# Interface swaps in an antibody Fv against a DUF3892 protein

The target was a DUF3892 domain-containing protein from Aquabacterium sp.

Target sequence: MSSYLVTEVSWSTHKSRVERIKWAPIAAPINGTVFDGELQVADVNDALAALARGDDVYARRYVDDPQVTPTRLRRVVNKQGHEVLESAEPSHPLTDLPEF

Starting Fv, numbered sequentially along each chain: VH: QVQLQQSGGGLVQPGGSMKIFCAASGFSFSTNSADWVRQSPEKGLEWVAEISSDGLYGETYYAESVKGRFTITRDDSKSRMSLQMNSLRAEDTGIYYCSGKKDGLYYWGQGTTVTVSS VL: DIQLTQTPLSLPVSLGDQASISCRSSQSYSKGGRKIKIHWYLQKPGQSPKLLIYKTSNRVSGVPDRFSGSGSGTDFTLKISSVEAEDLGVYFCSQNLSPLTFGGGTKLEIK

Predicted starting complex, target first:
């Protein structure tokens, strides 16, 4: 089981869906984030595949508070039967991440 | 180095059909969404159609003014995006650009002129 | 659709002048809660648009630092601190929140 941290997202024009991500593996999501690999640009499907195999995927929180943990992400099936990446915490949506 | 090379275009009568093409190098349509944008003196730059990446299921979107008449497709084995234009009207006349976003930057082809005139 | 209104339509200058081009959007957020960000292009005669500034204020590599972009909400500005001959042409602003839309253009030309 692996954990990943998403630092930035790239959005589709239509339906405001995440298309691409910048992410890296992390050693632990506790009391800060230590990358266990290099940041890479990847398709959203890589995050969805990670979640499907039981890995954890988080979104970085950009706050000056050392006690904040990153936001958990989840795989959701939309009305069209397509898998989408979504924040598991409604108060911390993916729109909080920087865009690239 | 990203390059988008366009081909096709020319003169066509109203009601006619035409297909235009965009060939990519250094850019993959399977991982990056791409668009057609047209330019005319009357309307300026106007979005026409988009085809999304495989991560977004290759979904297609059209401007209301072309919906039902235009079809965007891609052939990943040829690194090519196409726009089939049917039932052409005088107001479809313009310079057509393919455009794509990669790593936060936007790239444009050189443009293809489509003239719809009797 | 998000409308972008550029002013002025024509901006006559002398070389060395400062130039300022405005782009106003019809809304500050998309339906999905994303903030509007403006991209700026220069189009020279017979050429396709060429990206200068992305995400409101970021210069593309190789674009001179006399170009700067700023703004937030619905009001965005491109500034050229000292106009050079190679800067002449038509400037467009754009946004990519469903669907792509473009400003009407601003022609930067010699007095």
């Amino acid at each position: 089981m692996s954990s990943y941290l998403v630092t930035e997202v790239s959005w589709s024009t239509h339906k405001s869906r995440v298309e691409r991500i910048k992410w890296a593996p992390i050693a632990a999501p506790i009391n800060g984030t230590v990358f266990d690999g290099e940041l890479q640009v990847a398709d959203v499907n890589d995050a969805l595949a990670a979640l499907a195999r039981g890995d954890d995927v988080y979104a970085r929180r950009y706050v000056d508070d050392p006690q904040v943990t990153p936001t958990r992400l989840r795989r959701v099936v939309n009305k069209q039967g397509h898998e989408v990446l979504e924040s598991a915490e409604p108060s911390h949506p993916l729109t909080d991440l920087p865009e690239f | 180095q990203v390059q988008l090379q366009q081909s096709g275009g020319g003169l066509v009568q109203p009601g006619g059909s035409m297909k235009i093409f965009c060939a990519a190098s250094g850019f993959s349509f399977s991982t990056n969404s791409a668009d057609w944008v047209r330019q005319s003196p009357e309307k300026g730059l106007e979005w026409v159609a988009e085809i999304s990446s495989d991560g977004l299921y290759g979904e297609t979107y059209y401007a209301e003014s072309v919906k039902g008449r235009f079809t965007i497709t891609r052939d990943d084995s040829k690194s090519r995006m196409s726009l089939q234009m049917n039932s052409l009207r005088a107001e479809d006349t313009g310079i057509y650009y393919c455009s794509g976003k990669k790593d936060g930057l936007y790239y444009w082809g050189q443009g293809t002129t489509v003239t719809v005139s009797s | 659709d998000i409308q972008l209104t550029q002013t002025p339509l024509s901006l006559p200058v002398s070389l060395g002048d400062q130039a300022s081009i405005s782009c106003r959007s019809s809304q500050s957020y998309s339906k999905g809660g994303r903030k509007i960000k403006i991209h700026w292009y220069l189009q020279k005669p017979g050429q396709s648009p060429k990206l200068l500034i992305y995400k409101t204020s970021n210069r593309v590599s190789g674009v001179p630092d006399r170009f700067s972009g700023s703004g937030s909400g619905t009001d965005f500005t491109l500034k050229i601190s000292s106009v050079e001959a190679e800067d002449l042409g038509v400037y467009f602003c754009s946004q990519n929140l469903s669907p792509l839309t473009f400003g009407g253009g601003t022609k930067l030309e010699i007095k």

All structures and binding effects described here were computed with a model, and none was measured.

## Heavy-chain N32Y and G104S

Predicted binding was stronger with heavy-chain N32Y and G104S, and this mutant became the working design. N32 in CDR-H1 had only grazed target E19 and R20, whereas tyrosine packed against R20, as did neighbouring heavy-chain T31. In CDR-H3, serine turned a marginal contact with target F100 into packing. Either swap may have helped by filling space.

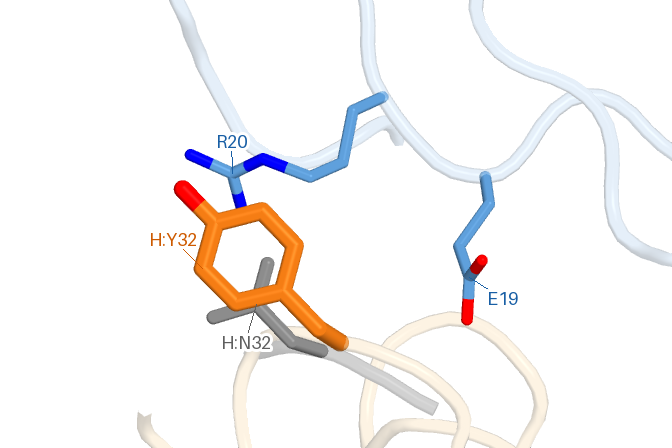
Heavy-chain N32Y near target E19 and R20, with the old side chain gray, the new one orange and target residues blue. Each close-up shows one of several predicted models, with close polar atoms joined by dashes; some don't hold up in repeat predictions, and the text doesn't count them.

## Heavy-chain L56V and E59D

Shortening two CDR-H2 side chains, with heavy-chain L56V and E59D, made the modelled interaction much weaker. L56 had packed against target S12, R17 and E19, while E59 formed a salt bridge with target R17 and a hydrogen bond with H82. No reliable pose emerged, so lost reach is only a plausible explanation.

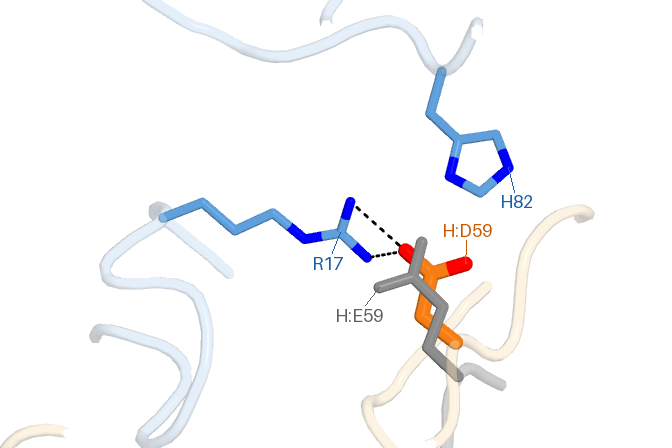
Heavy-chain E59D beside target R17 and H82.

## Light-chain S98F and L100K

The mutant carrying light-chain S98F and L100K, both in CDR-L3, scored below the working design. Phenylalanine packed against target H14 and lysine against T13, but the backbone hydrogen bond from position 98 to target T13 disappeared. Heavy-chain E50 also shifted its bond to the backbone of target H14. The extra bulk may have disturbed this polar network.

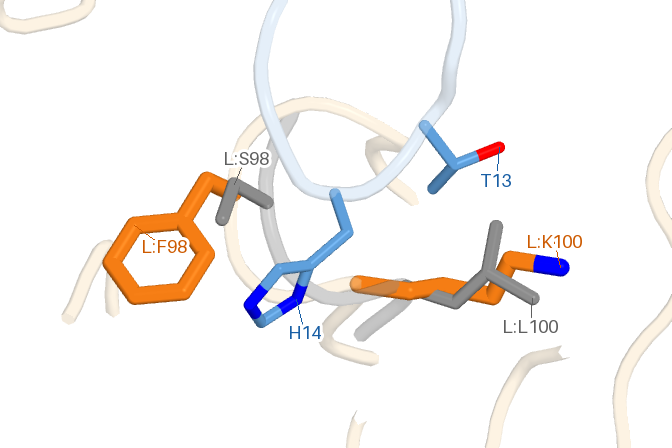
Light-chain S98F and L100K with target T13 and H14.

## Heavy-chain S104G and light-chain S98M

The modelled interface deteriorated sharply with heavy-chain S104G and light-chain S98M. Returning to glycine gave up the packing against target F100. Methionine kept the backbone bond to target T13 and added contact with H14. The lost packing was the visible cost, although methionine could have contributed.

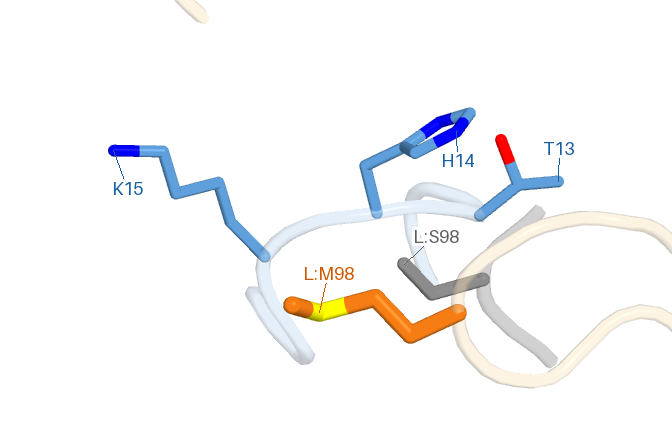
Light-chain S98M near target T13, H14 and K15.

## Heavy-chain E50A and light-chain R34K

Together, heavy-chain E50A and light-chain R34K were predicted to impair binding greatly. In CDR-L1, lysine preserved arginine's packing against target W11 and T95 and its salt bridge with E99. In CDR-H2, alanine could not make glutamate's hydrogen bonds to target T13 and H14, which made it the likelier cause. Heavy-chain D35 and K101 found new contacts, but K101 lost its bond to target F100.

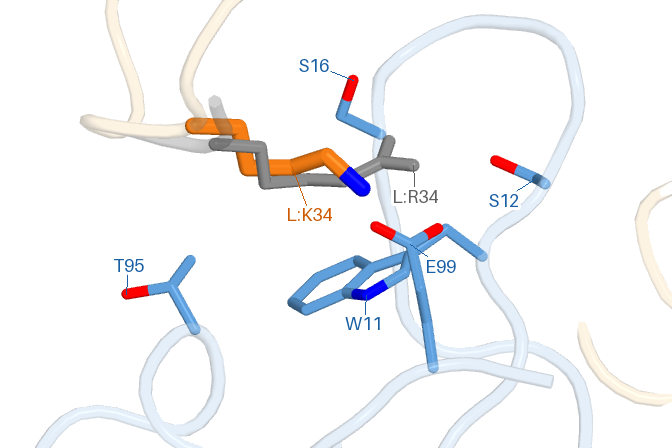
Light-chain R34K among target W11, S12, S16, T95 and E99.

## Heavy-chain K101L and light-chain R34W

Predicted binding was far weaker with heavy-chain K101L and light-chain R34W, and the model could not place the Fv with confidence. K101 in CDR-H3 had hydrogen-bonded to the backbone of target F100, and R34 had paired with target E99. Both swaps removed positive charge facing the target's acidic C-terminal end, a likely penalty.

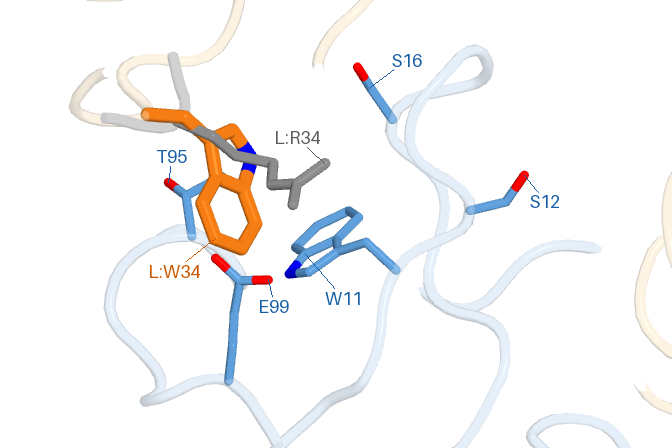
Light-chain R34W with target W11, S12, S16, T95 and E99.

## Heavy-chain S52R and L56W

With heavy-chain S52R and L56W, the mutant scored far below the working design and had no dependable pose. S52 had lain at the edge of target E19, against which L56 packed. Arginine could in principle pair with that glutamate, but two large side chains may have overcrowded CDR-H2.

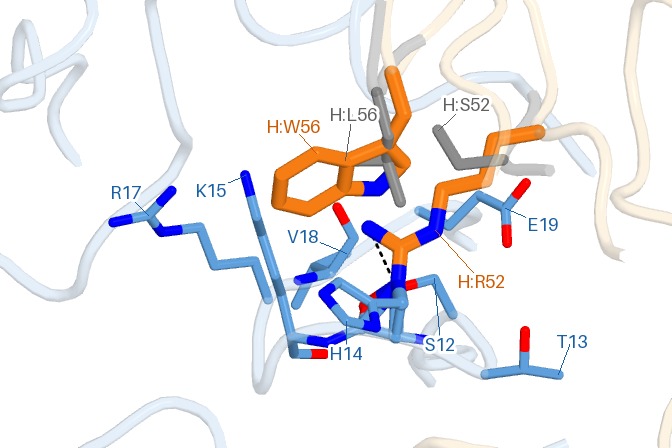
Heavy-chain L56W and S52R along target S12 through E19.

## Heavy-chain T31D and G55Y

Heavy-chain T31D and G55Y made the modelled interaction much weaker. Position 31 exchanged packing against target R20 for a backbone hydrogen bond. G55 in CDR-H2 had skimmed target D43, V44 and N45, while tyrosine packed against R20 and D43. These contacts did not explain so large a decline.

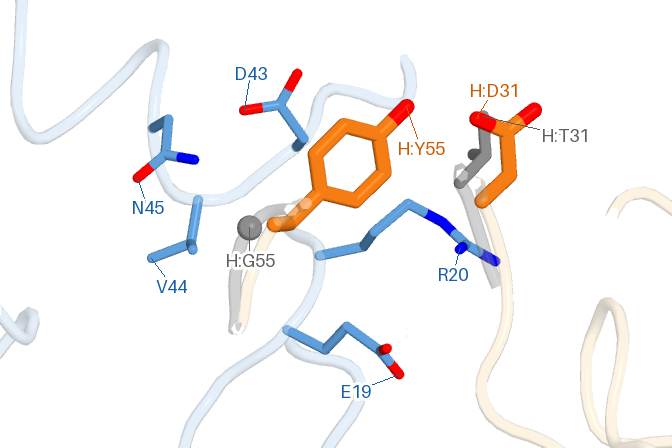
Heavy-chain G55Y and T31D near target E19, R20, D43, V44 and N45.

## Heavy-chain S104T and light-chain S30P

The pairing of heavy-chain S104T and light-chain S30P was predicted to impair binding. Threonine packed against target F100 as serine had, and proline lost a faint CDR-L1 contact with target S16. Such small contact changes left the cause unclear, though proline may have constrained its loop.

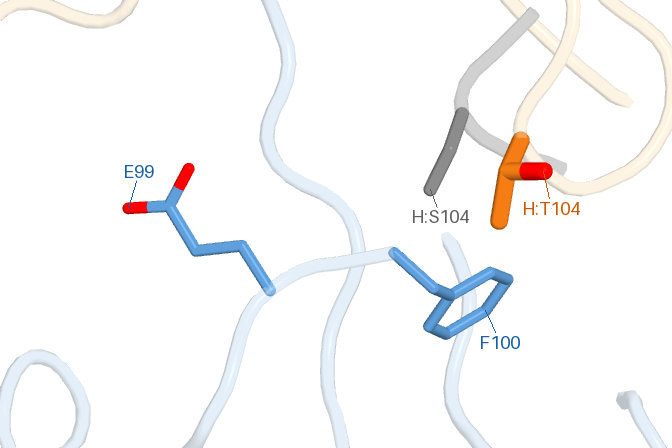
Heavy-chain S104T beside target E99 and F100.

## Heavy-chain G55H and light-chain S30D

Heavy-chain G55H with light-chain S30D caused a steep deterioration of the modelled interface. Histidine packed against target D43 and N45, and aspartate hydrogen-bonded to target S16. Elsewhere, heavy-chain S53 lost its backbone bond to target E19, K101 lost its bond to target F100, and the bonds around target H14 rearranged. As with tyrosine, a ring at position 55 may have displaced the Fv.

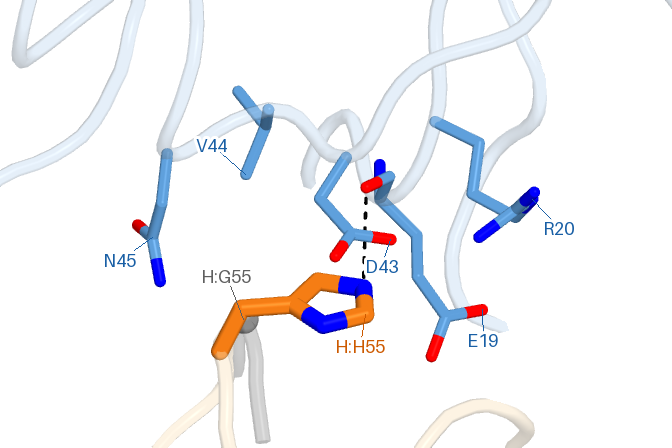
Heavy-chain G55H with target E19, R20, D43, V44 and N45.

## Light-chain G33T and R34Q

Light-chain G33T and R34Q left predicted binding much weaker, with the pose unresolved. G33 had made only glancing contact with target T95. Neutral glutamine could not reproduce arginine's salt bridge with target E99, and threonine may have restricted a CDR-L1 turn that glycine allowed.

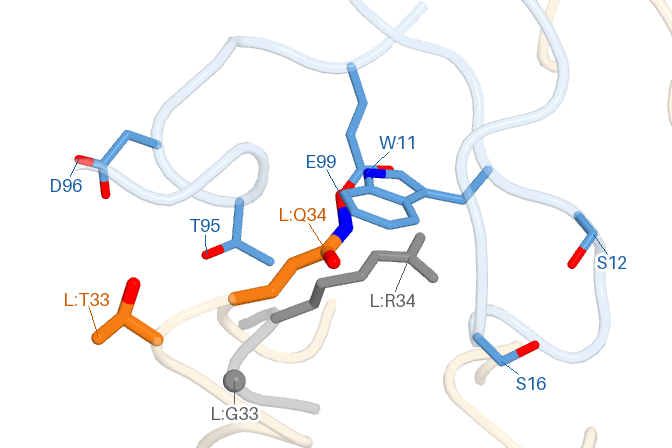
Light-chain R34Q and G33T near target W11, S12, S16, T95, D96 and E99.

## Light-chain L97V and P99G

The modelled interface improved with light-chain L97V and P99G, and both CDR-L3 swaps entered the working design. Valine, like leucine, made little contact. Proline had merely brushed target T13 and H14, but glycine formed a backbone-to-backbone hydrogen bond with T13, perhaps helped by its flexibility and free amide NH. Light-chain K37 also gained a salt bridge with target E99, and heavy-chain K101 a hydrogen bond to target S10.

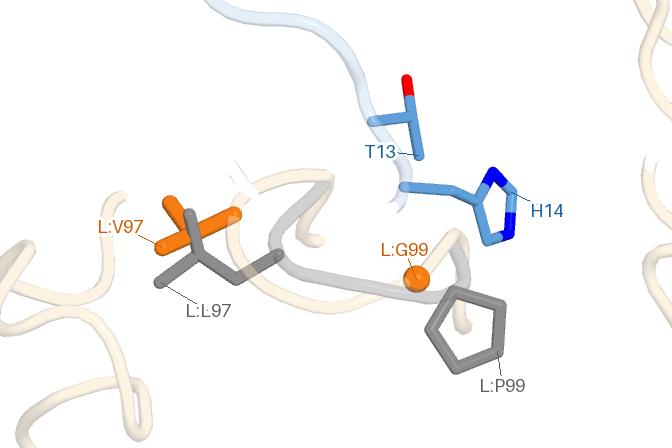
Light-chain P99G and L97V beside target T13 and H14.

## Heavy-chain S33R and E50L

After heavy-chain S33R and E50L, the modelled interaction became far weaker and no convincing pose remained. S33 in CDR-H1 had been in slight contact with target E19, and arginine may not have fitted there. Leucine, like alanine earlier, lacked the polar group with which E50 bonded to target T13 and H14.

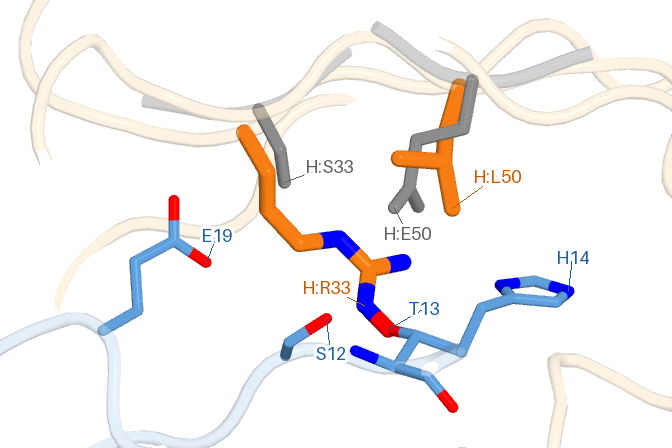
Heavy-chain E50L and S33R with target S12, T13, H14 and E19.

## Heavy-chain S53N and light-chain L100A

Heavy-chain S53N plus light-chain L100A scored below the working design. Asparagine hydrogen-bonded to target D43 instead of serine's partner, E19, and heavy-chain L56 lost its packing against target S12. Alanine stayed as peripheral as leucine. New contacts with target T13 and S16 apparently did not compensate for the changes in CDR-H2.

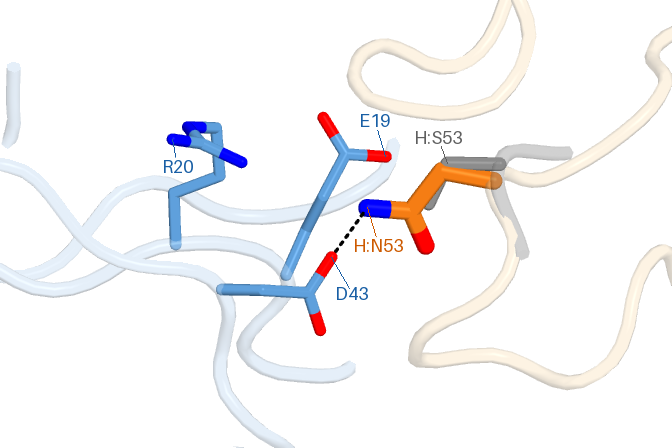
Heavy-chain S53N near target E19, R20 and D43.

## Heavy-chain S53D and D103E

Heavy-chain S53D and D103E were predicted to impair binding severely. Aspartate replaced the hydrogen bond to target E19 with a nearby like charge, which probably repelled it. In CDR-H3, D103 had formed a salt bridge with target R20 and packed against F100, and the longer glutamate kept neither. Heavy-chain K101 also lost its bond to target S10.

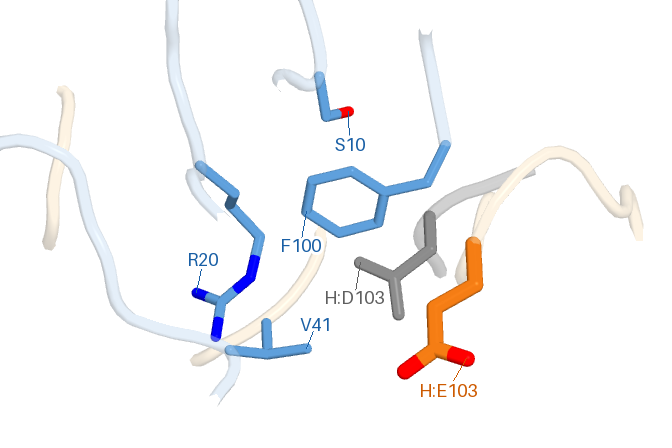
Heavy-chain D103E among target S10, R20, V41 and F100.

## Heavy-chain T31S and G55A

Predicted binding became stronger with heavy-chain T31S and G55A, and both were kept. Position 31 remained marginal, while alanine packed against target D43, suggesting room for a methyl group where rings had fared poorly. Heavy-chain Y32 gained a hydrogen bond to target R20, and D103 took over from K101 in bonding to target S10.

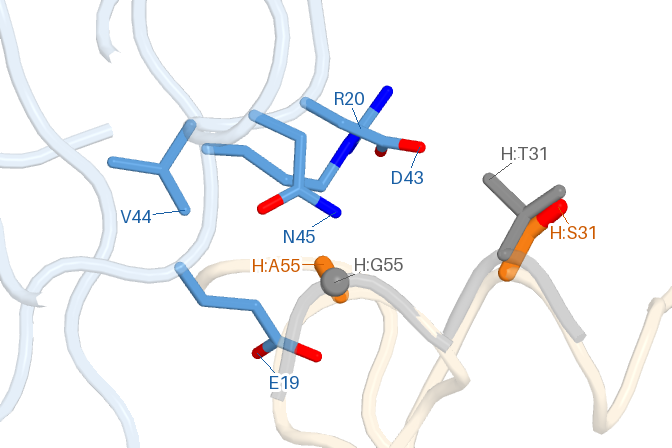
Heavy-chain G55A and T31S near target E19, R20, D43, V44 and N45.

## The final design and the target's preferences

The best design combined heavy-chain T31S, N32Y, G55A and G104S with light-chain L97V and P99G. Its interface was confidently modelled, and its predicted binding was much stronger than that of the starting Fv.

Final sequences: VH: QVQLQQSGGGLVQPGGSMKIFCAASGFSFSSYSADWVRQSPEKGLEWVAEISSDALYGETYYAESVKGRFTITRDDSKSRMSLQMNSLRAEDTGIYYCSGKKDSLYYWGQGTTVTVSS VL: DIQLTQTPLSLPVSLGDQASISCRSSQSYSKGGRKIKIHWYLQKPGQSPKLLIYKTSNRVSGVPDRFSGSGSGTDFTLKISSVEAEDLGVYFCSQNVSGLTFGGGTKLEIK

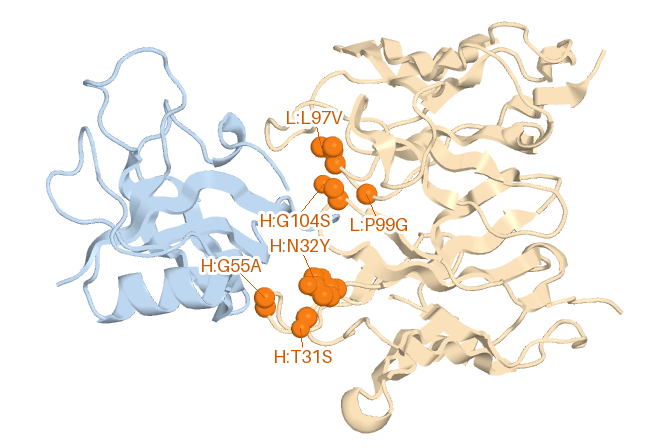
The whole final complex, with the target pale blue, the binder pale orange and side chains that differ from the start as orange spheres.

Because swaps came in pairs, preferences at single positions remain inferences. Around target T13 and H14, the predictions favored hydrogen bonding through glutamate at heavy-chain 50 and glycine at light-chain 99, with heavy-chain W47 and Y61 packing against H14. Target R17 and H82 were held by heavy-chain E59, flanked by L56 and Y57.

Target E19 suited a small, neutral donor at heavy-chain 53, and target R20 suited tyrosine at heavy-chain 32 and aspartate at 103. Near target E99 and F100, the predictions favored positive side chains at light-chain 34, 37 and 55 and heavy-chain 101, with serine at heavy-chain 104. Beside target D43, they favored alanine at heavy-chain 55.

The predictions argued against bulky replacements in CDR-H2 or at light-chain 98, an acid next to target E19, loss of positive charge near target E99, and changes in the length of the salt-bridging acids at heavy-chain 59 and 103.